The target was Rof, a transcriptional antiterminator from Pseudomonadota.

Target sequence: MRDYVPLYIPIACVEHERLEFAVLRRQKLSLSLRDESGNVRTLNALPTDVATRDQAEWLTYREDSGEVGVVRLDRIQSAKPA

Starting antibody Fv, with its heavy (H:) and light (L:) chains each numbered sequentially: VH: QVQLQESGPGLVAPSQSLSITCTVSGFSDDDDVFNWVRQPPGKGLEWLGMILIKGKTAYNSALKSRLSISKDNSKSQVFLKMNSLHTDDTARYYCARDEGVGLGYWGQGTTVTVSS VL: DIVLTQSPASLSASVGETVTITCRASGNIDYYLAWYQQKQGKSPQLLVYYADNLADGVPSRFSGSGSGTQYSLKINSLQPDDFGSYYCQHLALVSTFGGGTKLEIK

Predicted starting complex, target first:
Amino acid sequence: MRDYVPLYIPIACVEHERLEFAVLRRQKLSLSLRDESGNVRTLNALPTDVATRDQAEWLTYREDSGEVGVVRLDRIQSAKPA
Amino acid sequence: QVQLQESGPGLVAPSQSLSITCTVSGFSDDDDVFNWVRQPPGKGLEWLGMILIKGKTAYNSALKSRLSISKDNSKSQVFLKMNSLHTDDTARYYCARDEGVGLGYWGQGTTVTVSS
Amino acid sequence: DIVLTQSPASLSASVGETVTITCRASGNIDYYLAWYQQKQGKSPQLLVYYADNLADGVPSRFSGSGSGTQYSLKINSLQPDDFGSYYCQHLALVSTFGGGTKLEIK
């Protein structure tokens, strides 16, 4: 099952554009992220890239600690200016 | 503290090109995001365009064929160029820095008059 | 492109009154709206970002609200220093300003 990736369902175009805009303007975000168990965690991070790969779309972000994370766009429950 | 100052030609003839320089002083970052905004006499604000990280640009849809925004990080300068001027382009031109949430720092603006 | 319609275009009010200025968007902008104050002869200043957050140094008698396509700026206990023009802005790759509201103090 670790080789299986759940089917990515694209998010709305306007939400995708807002994430790309946040990257391009260096907008820090408060991200609410859902894990595979359905648990939600919230963090503040600088989004650094939006990319398409493996038939899905991904956000790369950096926390204030310097830690880098990657999340599939459909696992972002909310993204708001921080 | 950040300060922005616009410098432009003052008077320009129709059909010519406009070049305005925004000089940034104080703390700044090569990836700072800048916007250009104009205001015709007695009228409201009109967004012209912006320069984003990695040199990406976006423009007002109605004006984009005439606009070019660029910057020179070594001089802390942002540039606006507008071609094919009309008398309707008479306005005060502002540069402003986006703080990630909105335009938090503005220059004083420079007036450009387009007239024969 | 999003069109922002501000109302009223102008208003007069007395010191101490509460006024509300509105900004209507032609499509859903999901709180991506800022408010600016421009005093006569001066550059605009950011008042509110993300619809309801006050910028640093802005007095608490200013407040923003709204959602979707309808947004408002409220000024409680109007002061003489509050006269001028107010603009809303939609922040996106193609950004737009509202037409402005001129506030005159009686």

All structures and binding changes described here were predicted by computer, and none was measured at the bench.

The first mutant, H:Leu52Tyr + L:Asp30Gln, was predicted to bind far worse than the starting design. In CDR-H2, the leucine had rested against Rof's Leu24 and Arg25, but tyrosine reached only Leu24, and nearby H:Ile53 lost its backbone hydrogen bond to that residue. (Residues without a prefix are the target's.) In CDR-L1, glutamine turned a salt bridge with Arg18 into a hydrogen bond. Either replacement could have been responsible.

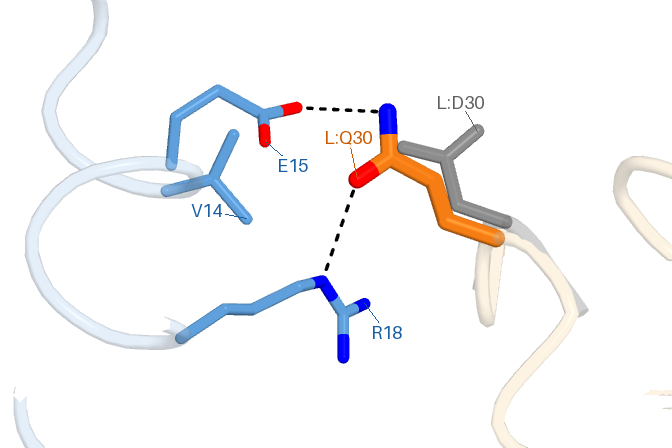
L:Asp30Gln near Val14, Glu15 and Arg18, with the old side chain in gray, the new one in orange and target residues in blue. These views use one predicted model apiece and draw its polar contacts as dashes; the text goes by what most predictions agree on, which may be fewer bonds.

With H:Val33Thr + H:Leu52Phe + H:Ala58Ser + H:Gly100Leu, the modelled interaction got stronger, and this became the best design so far. Phenylalanine kept the leucine's contacts with Leu24 and Arg25 and added Phe21, a natural partner for an aromatic ring. That gain may have outweighed the losses: H:Thr33 and H:Leu100 only grazed Rof, the glycine's backbone hydrogen bonding to Arg25 and Gln27 disappeared, and H:Asp29 lost its salt bridge to Arg26. Position H:58 made no stable contact before or after.

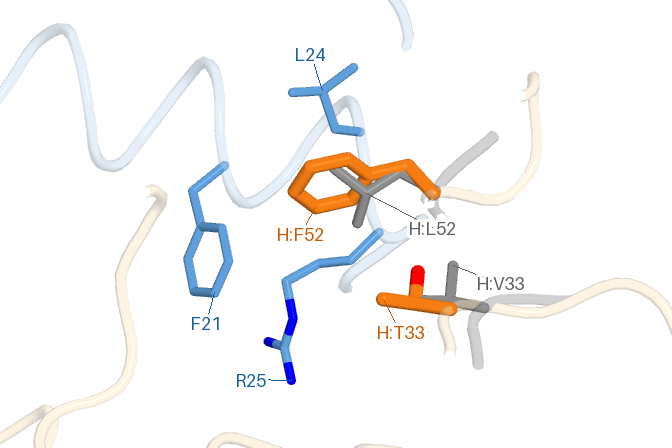
H:Leu52Phe and H:Val33Thr beside Phe21, Leu24 and Arg25.

Built on that design, H:Asp98Glu + L:Tyr32Gln was expected to reduce affinity sharply. The longer acid in CDR-H3 still formed a salt bridge with Arg25. In CDR-L1, however, the tyrosine had spanned Arg18, Phe21 and Pro81, whereas glutamine met only Arg18. Losing the ring's broad surface seemed the likelier cause.

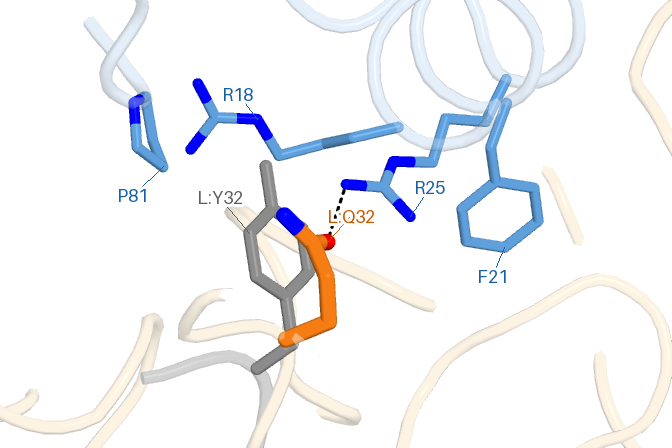
L:Tyr32Gln with Arg18, Phe21, Arg25 and Pro81.

Next, H:Thr33Ile + H:Gly102Tyr + L:Tyr32Phe + L:Ala92Asn was predicted to be very harmful. Isoleucine packed against Arg25, and the asparagine in CDR-L3 hydrogen-bonded to the backbone of Val14 and Arg18, while H:Tyr102 found no lasting partner. Against those gains, L:Phe32 missed Phe21, and L:Asn28 lost its backbone hydrogen bond to Arg18. The contacts did not readily explain so large a drop.

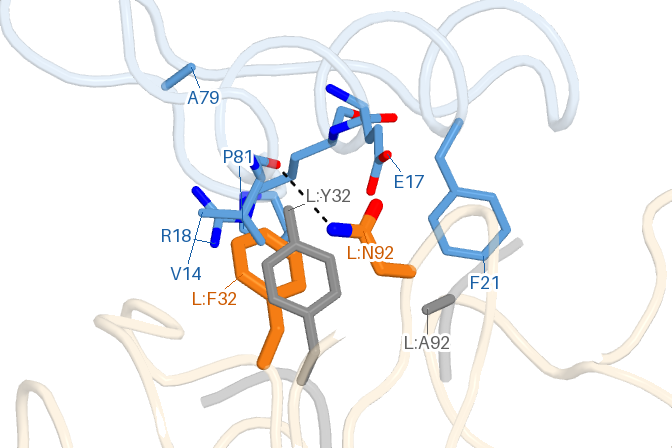
L:Tyr32Phe and L:Ala92Asn among Val14, Glu17, Arg18, Phe21 and Pro81.

The mutant H:Phe52Leu + L:Ile29Val scored below the best design so far in the model. Valine preserved the backbone hydrogen bond from L:29 to Arg18. Returning to leucine gave up Phe21, although several original contacts came back, including the salt bridge between H:Asp29 and Arg26. This suggested that reaching Phe21 mattered more than those contacts did.

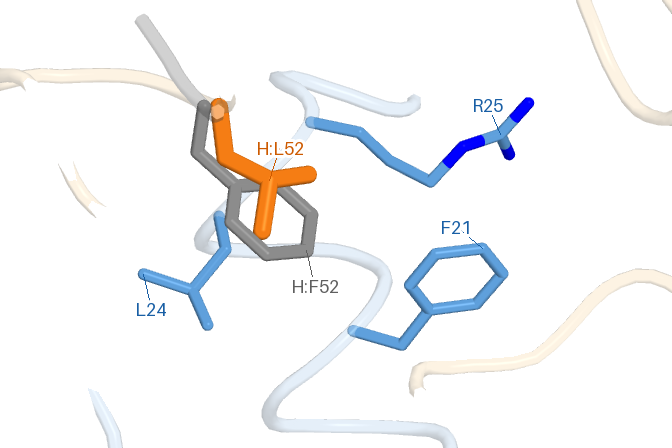
H:Phe52Leu facing Phe21, Leu24 and Arg25.

For H:Phe52Tyr + H:Ile53Leu, the modelled interaction got weaker. This time tyrosine touched Phe21, Leu24 and Arg25, just as phenylalanine had. Next door, leucine kept the isoleucine's contact with Arg26 but lost Arg25. The extra hydroxyl may have been unwelcome on a largely nonpolar patch, though its effect could not be separated from that of the leucine.

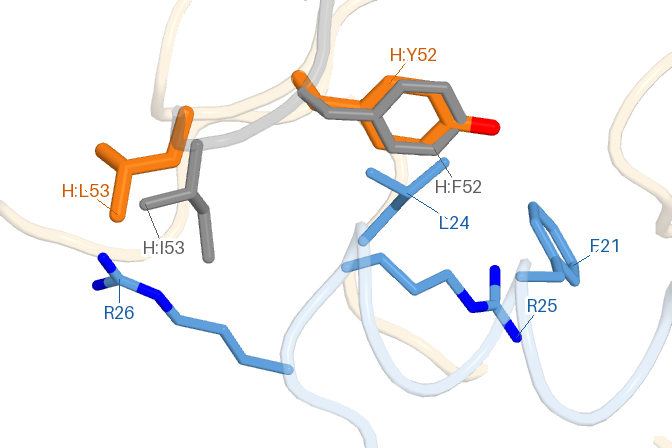
H:Phe52Tyr and H:Ile53Leu alongside Phe21, Leu24, Arg25 and Arg26.

A much larger loss of affinity was expected from H:Thr33Lys + H:Phe52Tyr. The lysine in CDR-H1 hydrogen-bonded to the backbone of Arg25, which threonine had only brushed, but it also brought a positive charge up to an arginine. Tyrosine held only Leu24, losing both Phe21 and Arg25.

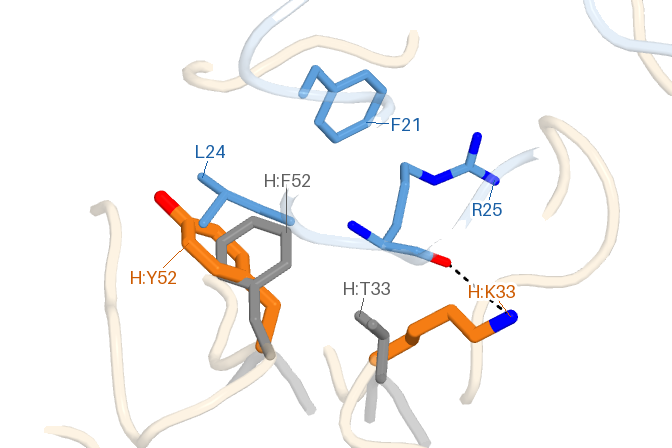
H:Phe52Tyr and H:Thr33Lys near Phe21, Leu24 and Arg25.

The pair H:Ile53Pro + L:Leu91Val was predicted to bind better and was carried forward. Proline kept the contact with Arg26 while giving up Arg25, and the smaller valine in CDR-L3 still sat against Phe21. Neither found a new partner, so the contacts left the gain unexplained. Proline restricts the backbone and may have steadied CDR-H2.

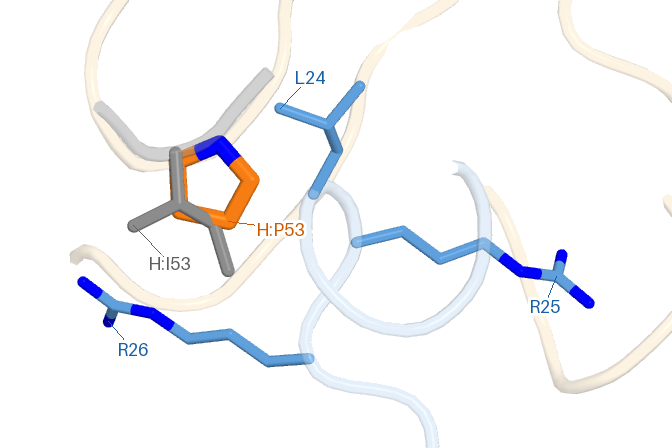
H:Ile53Pro next to Leu24, Arg25 and Arg26.

From there, L:Asn28Tyr + L:Asp30Asn + L:Tyr32Pro + L:Ala92Gly greatly weakened the modelled interaction. L:Tyr28 lay against Val14, and the backbone hydrogen bond from that position to Arg18 was gone. L:Asn30 made a backbone hydrogen bond to Arg18 in place of the salt bridge, and proline lost the tyrosine's contact with Pro81. Glycine, like alanine, hardly met Phe21. A looser hold on Arg18 probably contributed.

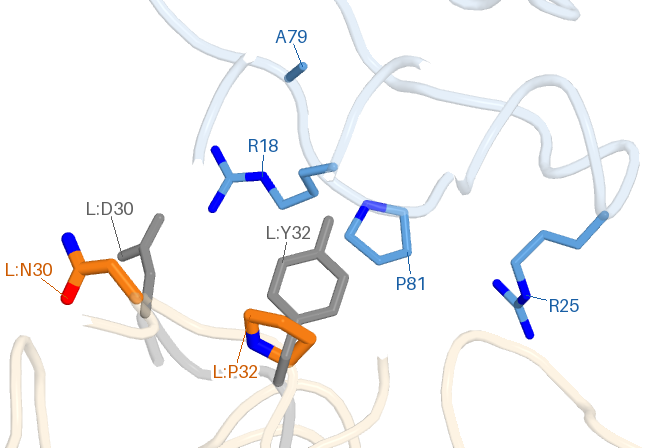
L:Tyr32Pro and L:Asp30Asn with Arg18, Arg25, Ala79 and Pro81.

The mutant H:Asp30His + H:Asp31Gln + H:Phe52Ile + L:Asp30Glu was predicted to bind far worse. It could not be placed reliably on Rof, so its contacts were unknown. H:Asp30 had only skimmed Arg26, but H:Asp31 had formed a salt bridge with it in the best design so far. The replacements removed both charges and the ring facing Phe21, and lengthened the acid paired with Arg18.

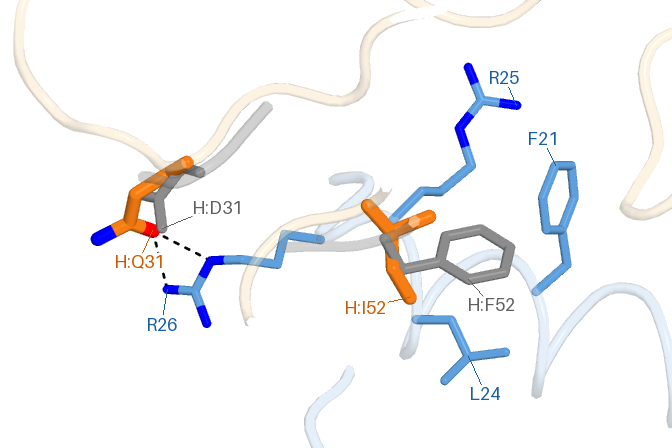
H:Phe52Ile and H:Asp31Gln with Phe21, Leu24, Arg25 and Arg26.

With H:Asp98Asn + L:Leu93Val, affinity was expected to fall steeply, and the binding pose was again uncertain. Asparagine resembles aspartate in shape but lacks the charge needed for the salt bridge to Arg25. Valine shortened a CDR-L3 side chain that had lain against Glu17 and Phe21. Either could have removed an anchor.

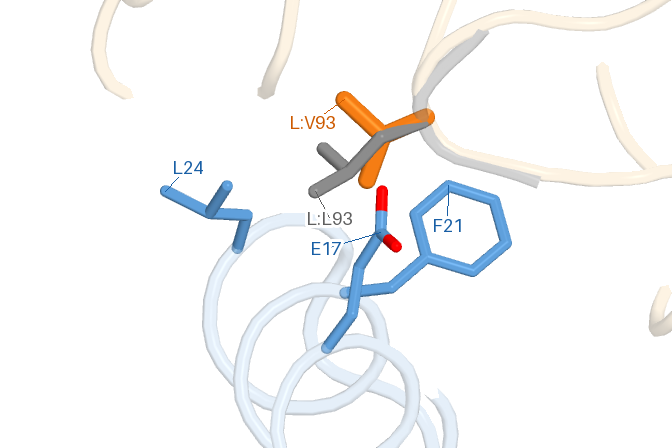
L:Leu93Val, laid onto the earlier design's pose, near Glu17, Phe21 and Leu24.

The combination L:Ile29Ser + L:Tyr32Lys was predicted to be severely harmful. Serine lost the backbone hydrogen bond to Arg18, as did the unchanged L:Asn28, hinting that the nonpolar isoleucine had supported the loop's shape. Where tyrosine had packed against Arg18 and Pro81, lysine only grazed Arg18 and Phe21, and its positive charge was a poor match for the arginine.

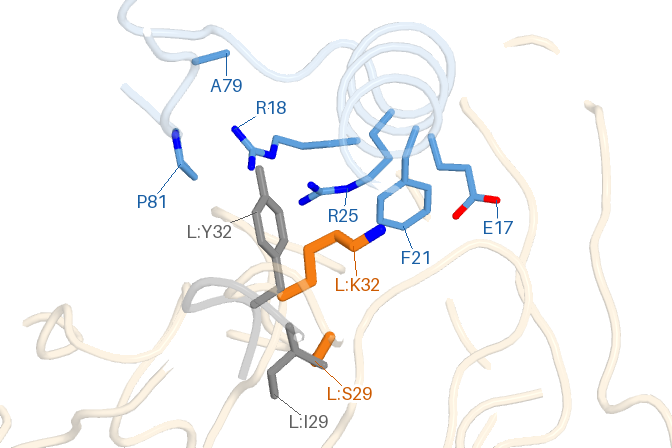
L:Tyr32Lys and L:Ile29Ser with Glu17, Arg18, Phe21 and Pro81.

In the model, H:Phe52Ser + L:Ala92Val scored far below the best design so far and yielded no dependable pose. A small polar serine could hardly cover Phe21, Leu24 and Arg25 as the ring had. The alanine had been at the very edge of contact with Phe21, and the bulkier valine may have added crowding.

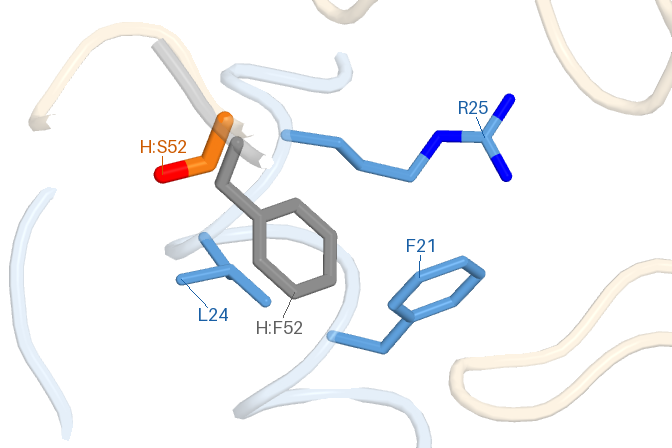
H:Phe52Ser with Phe21, Leu24 and Arg25.

Introducing H:Asp31Trp + H:Thr33Ala was expected to reduce affinity. Tryptophan still packed against Arg26 but could not supply the aspartate's salt bridge. Alanine, like threonine, made only glancing contact with Arg25. Here a negative charge appeared to serve Arg26 better than a large ring.

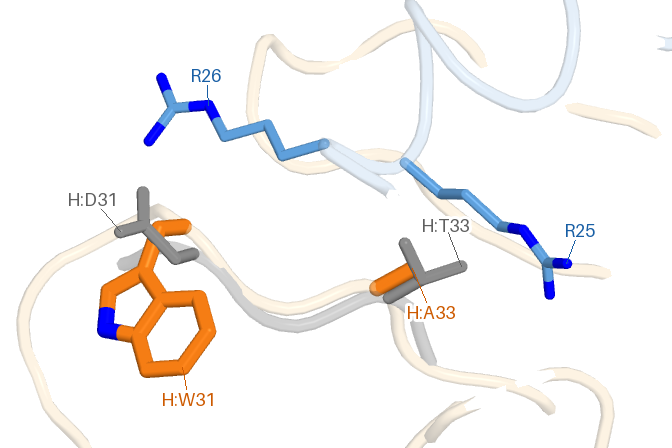
H:Asp31Trp and H:Thr33Ala beside Arg25 and Arg26.

The mutant H:Asp32Thr + H:Glu99Asp was predicted to be helpful and was kept. Neither position, in CDR-H1 and CDR-H3 respectively, touched Rof consistently before or after. Nearby, H:Leu100 exchanged a backbone hydrogen bond to Arg25 for packing against Arg25 and Gln27, while H:Val101 left Pro81. The benefit was presumably indirect, perhaps through a shift in CDR-H3.

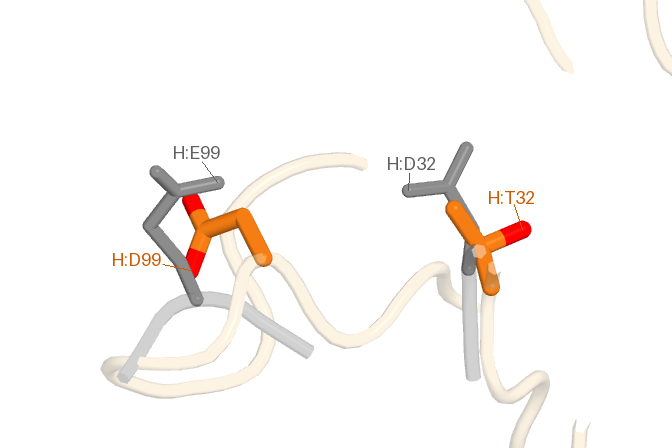
H:Asp32Thr and H:Glu99Asp, with no target residue close enough to be drawn.

That mutant was the best design overall, predicted to bind far better than the start and with a confidently modelled interface. It carried H:Asp32Thr + H:Val33Thr + H:Leu52Phe + H:Ile53Pro + H:Ala58Ser + H:Glu99Asp + H:Gly100Leu + L:Leu91Val.

Final sequence: VH: QVQLQESGPGLVAPSQSLSITCTVSGFSDDDTTFNWVRQPPGKGLEWLGMIFPKGKTSYNSALKSRLSISKDNSKSQVFLKMNSLHTDDTARYYCARDDLVGLGYWGQGTTVTVSS VL: DIVLTQSPASLSASVGETVTITCRASGNIDYYLAWYQQKQGKSPQLLVYYADNLADGVPSRFSGSGSGTQYSLKINSLQPDDFGSYYCQHVALVSTFGGGTKLEIK

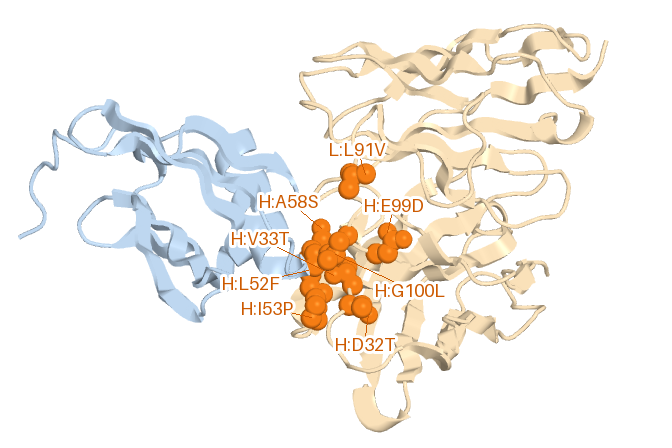
The final complex, with the target in pale blue, the binder in pale orange and side chains that differ from the start as orange spheres.

Since replacements always came in groups, the lessons for individual positions remained inferences. The predictions favored an acid for each of three target arginines: L:Asp30 for Arg18, H:Asp98 for Arg25 and H:Asp31 for Arg26. They also favored nonpolar cover for Phe21 and Leu24, centered on H:Phe52, with H:Met50, L:Val91 and L:Leu93 around Phe21. L:Tyr32 spanned Arg18 and Pro81, while L:Asn28 and L:Ile29 held Arg18 through backbone hydrogen bonds. At the edge, H:Pro53 lay against Arg26, and H:Leu100 against Arg25 and Gln27.

The predictions argued against neutralizing those acids, adding lysine at H:33 or L:32, or replacing H:Phe52 or L:Tyr32, even with a similar ring. Extra hydrogen bonds alone did not ensure better predicted binding. What the models favored on Rof was a snug nonpolar center flanked by well-placed negative charges.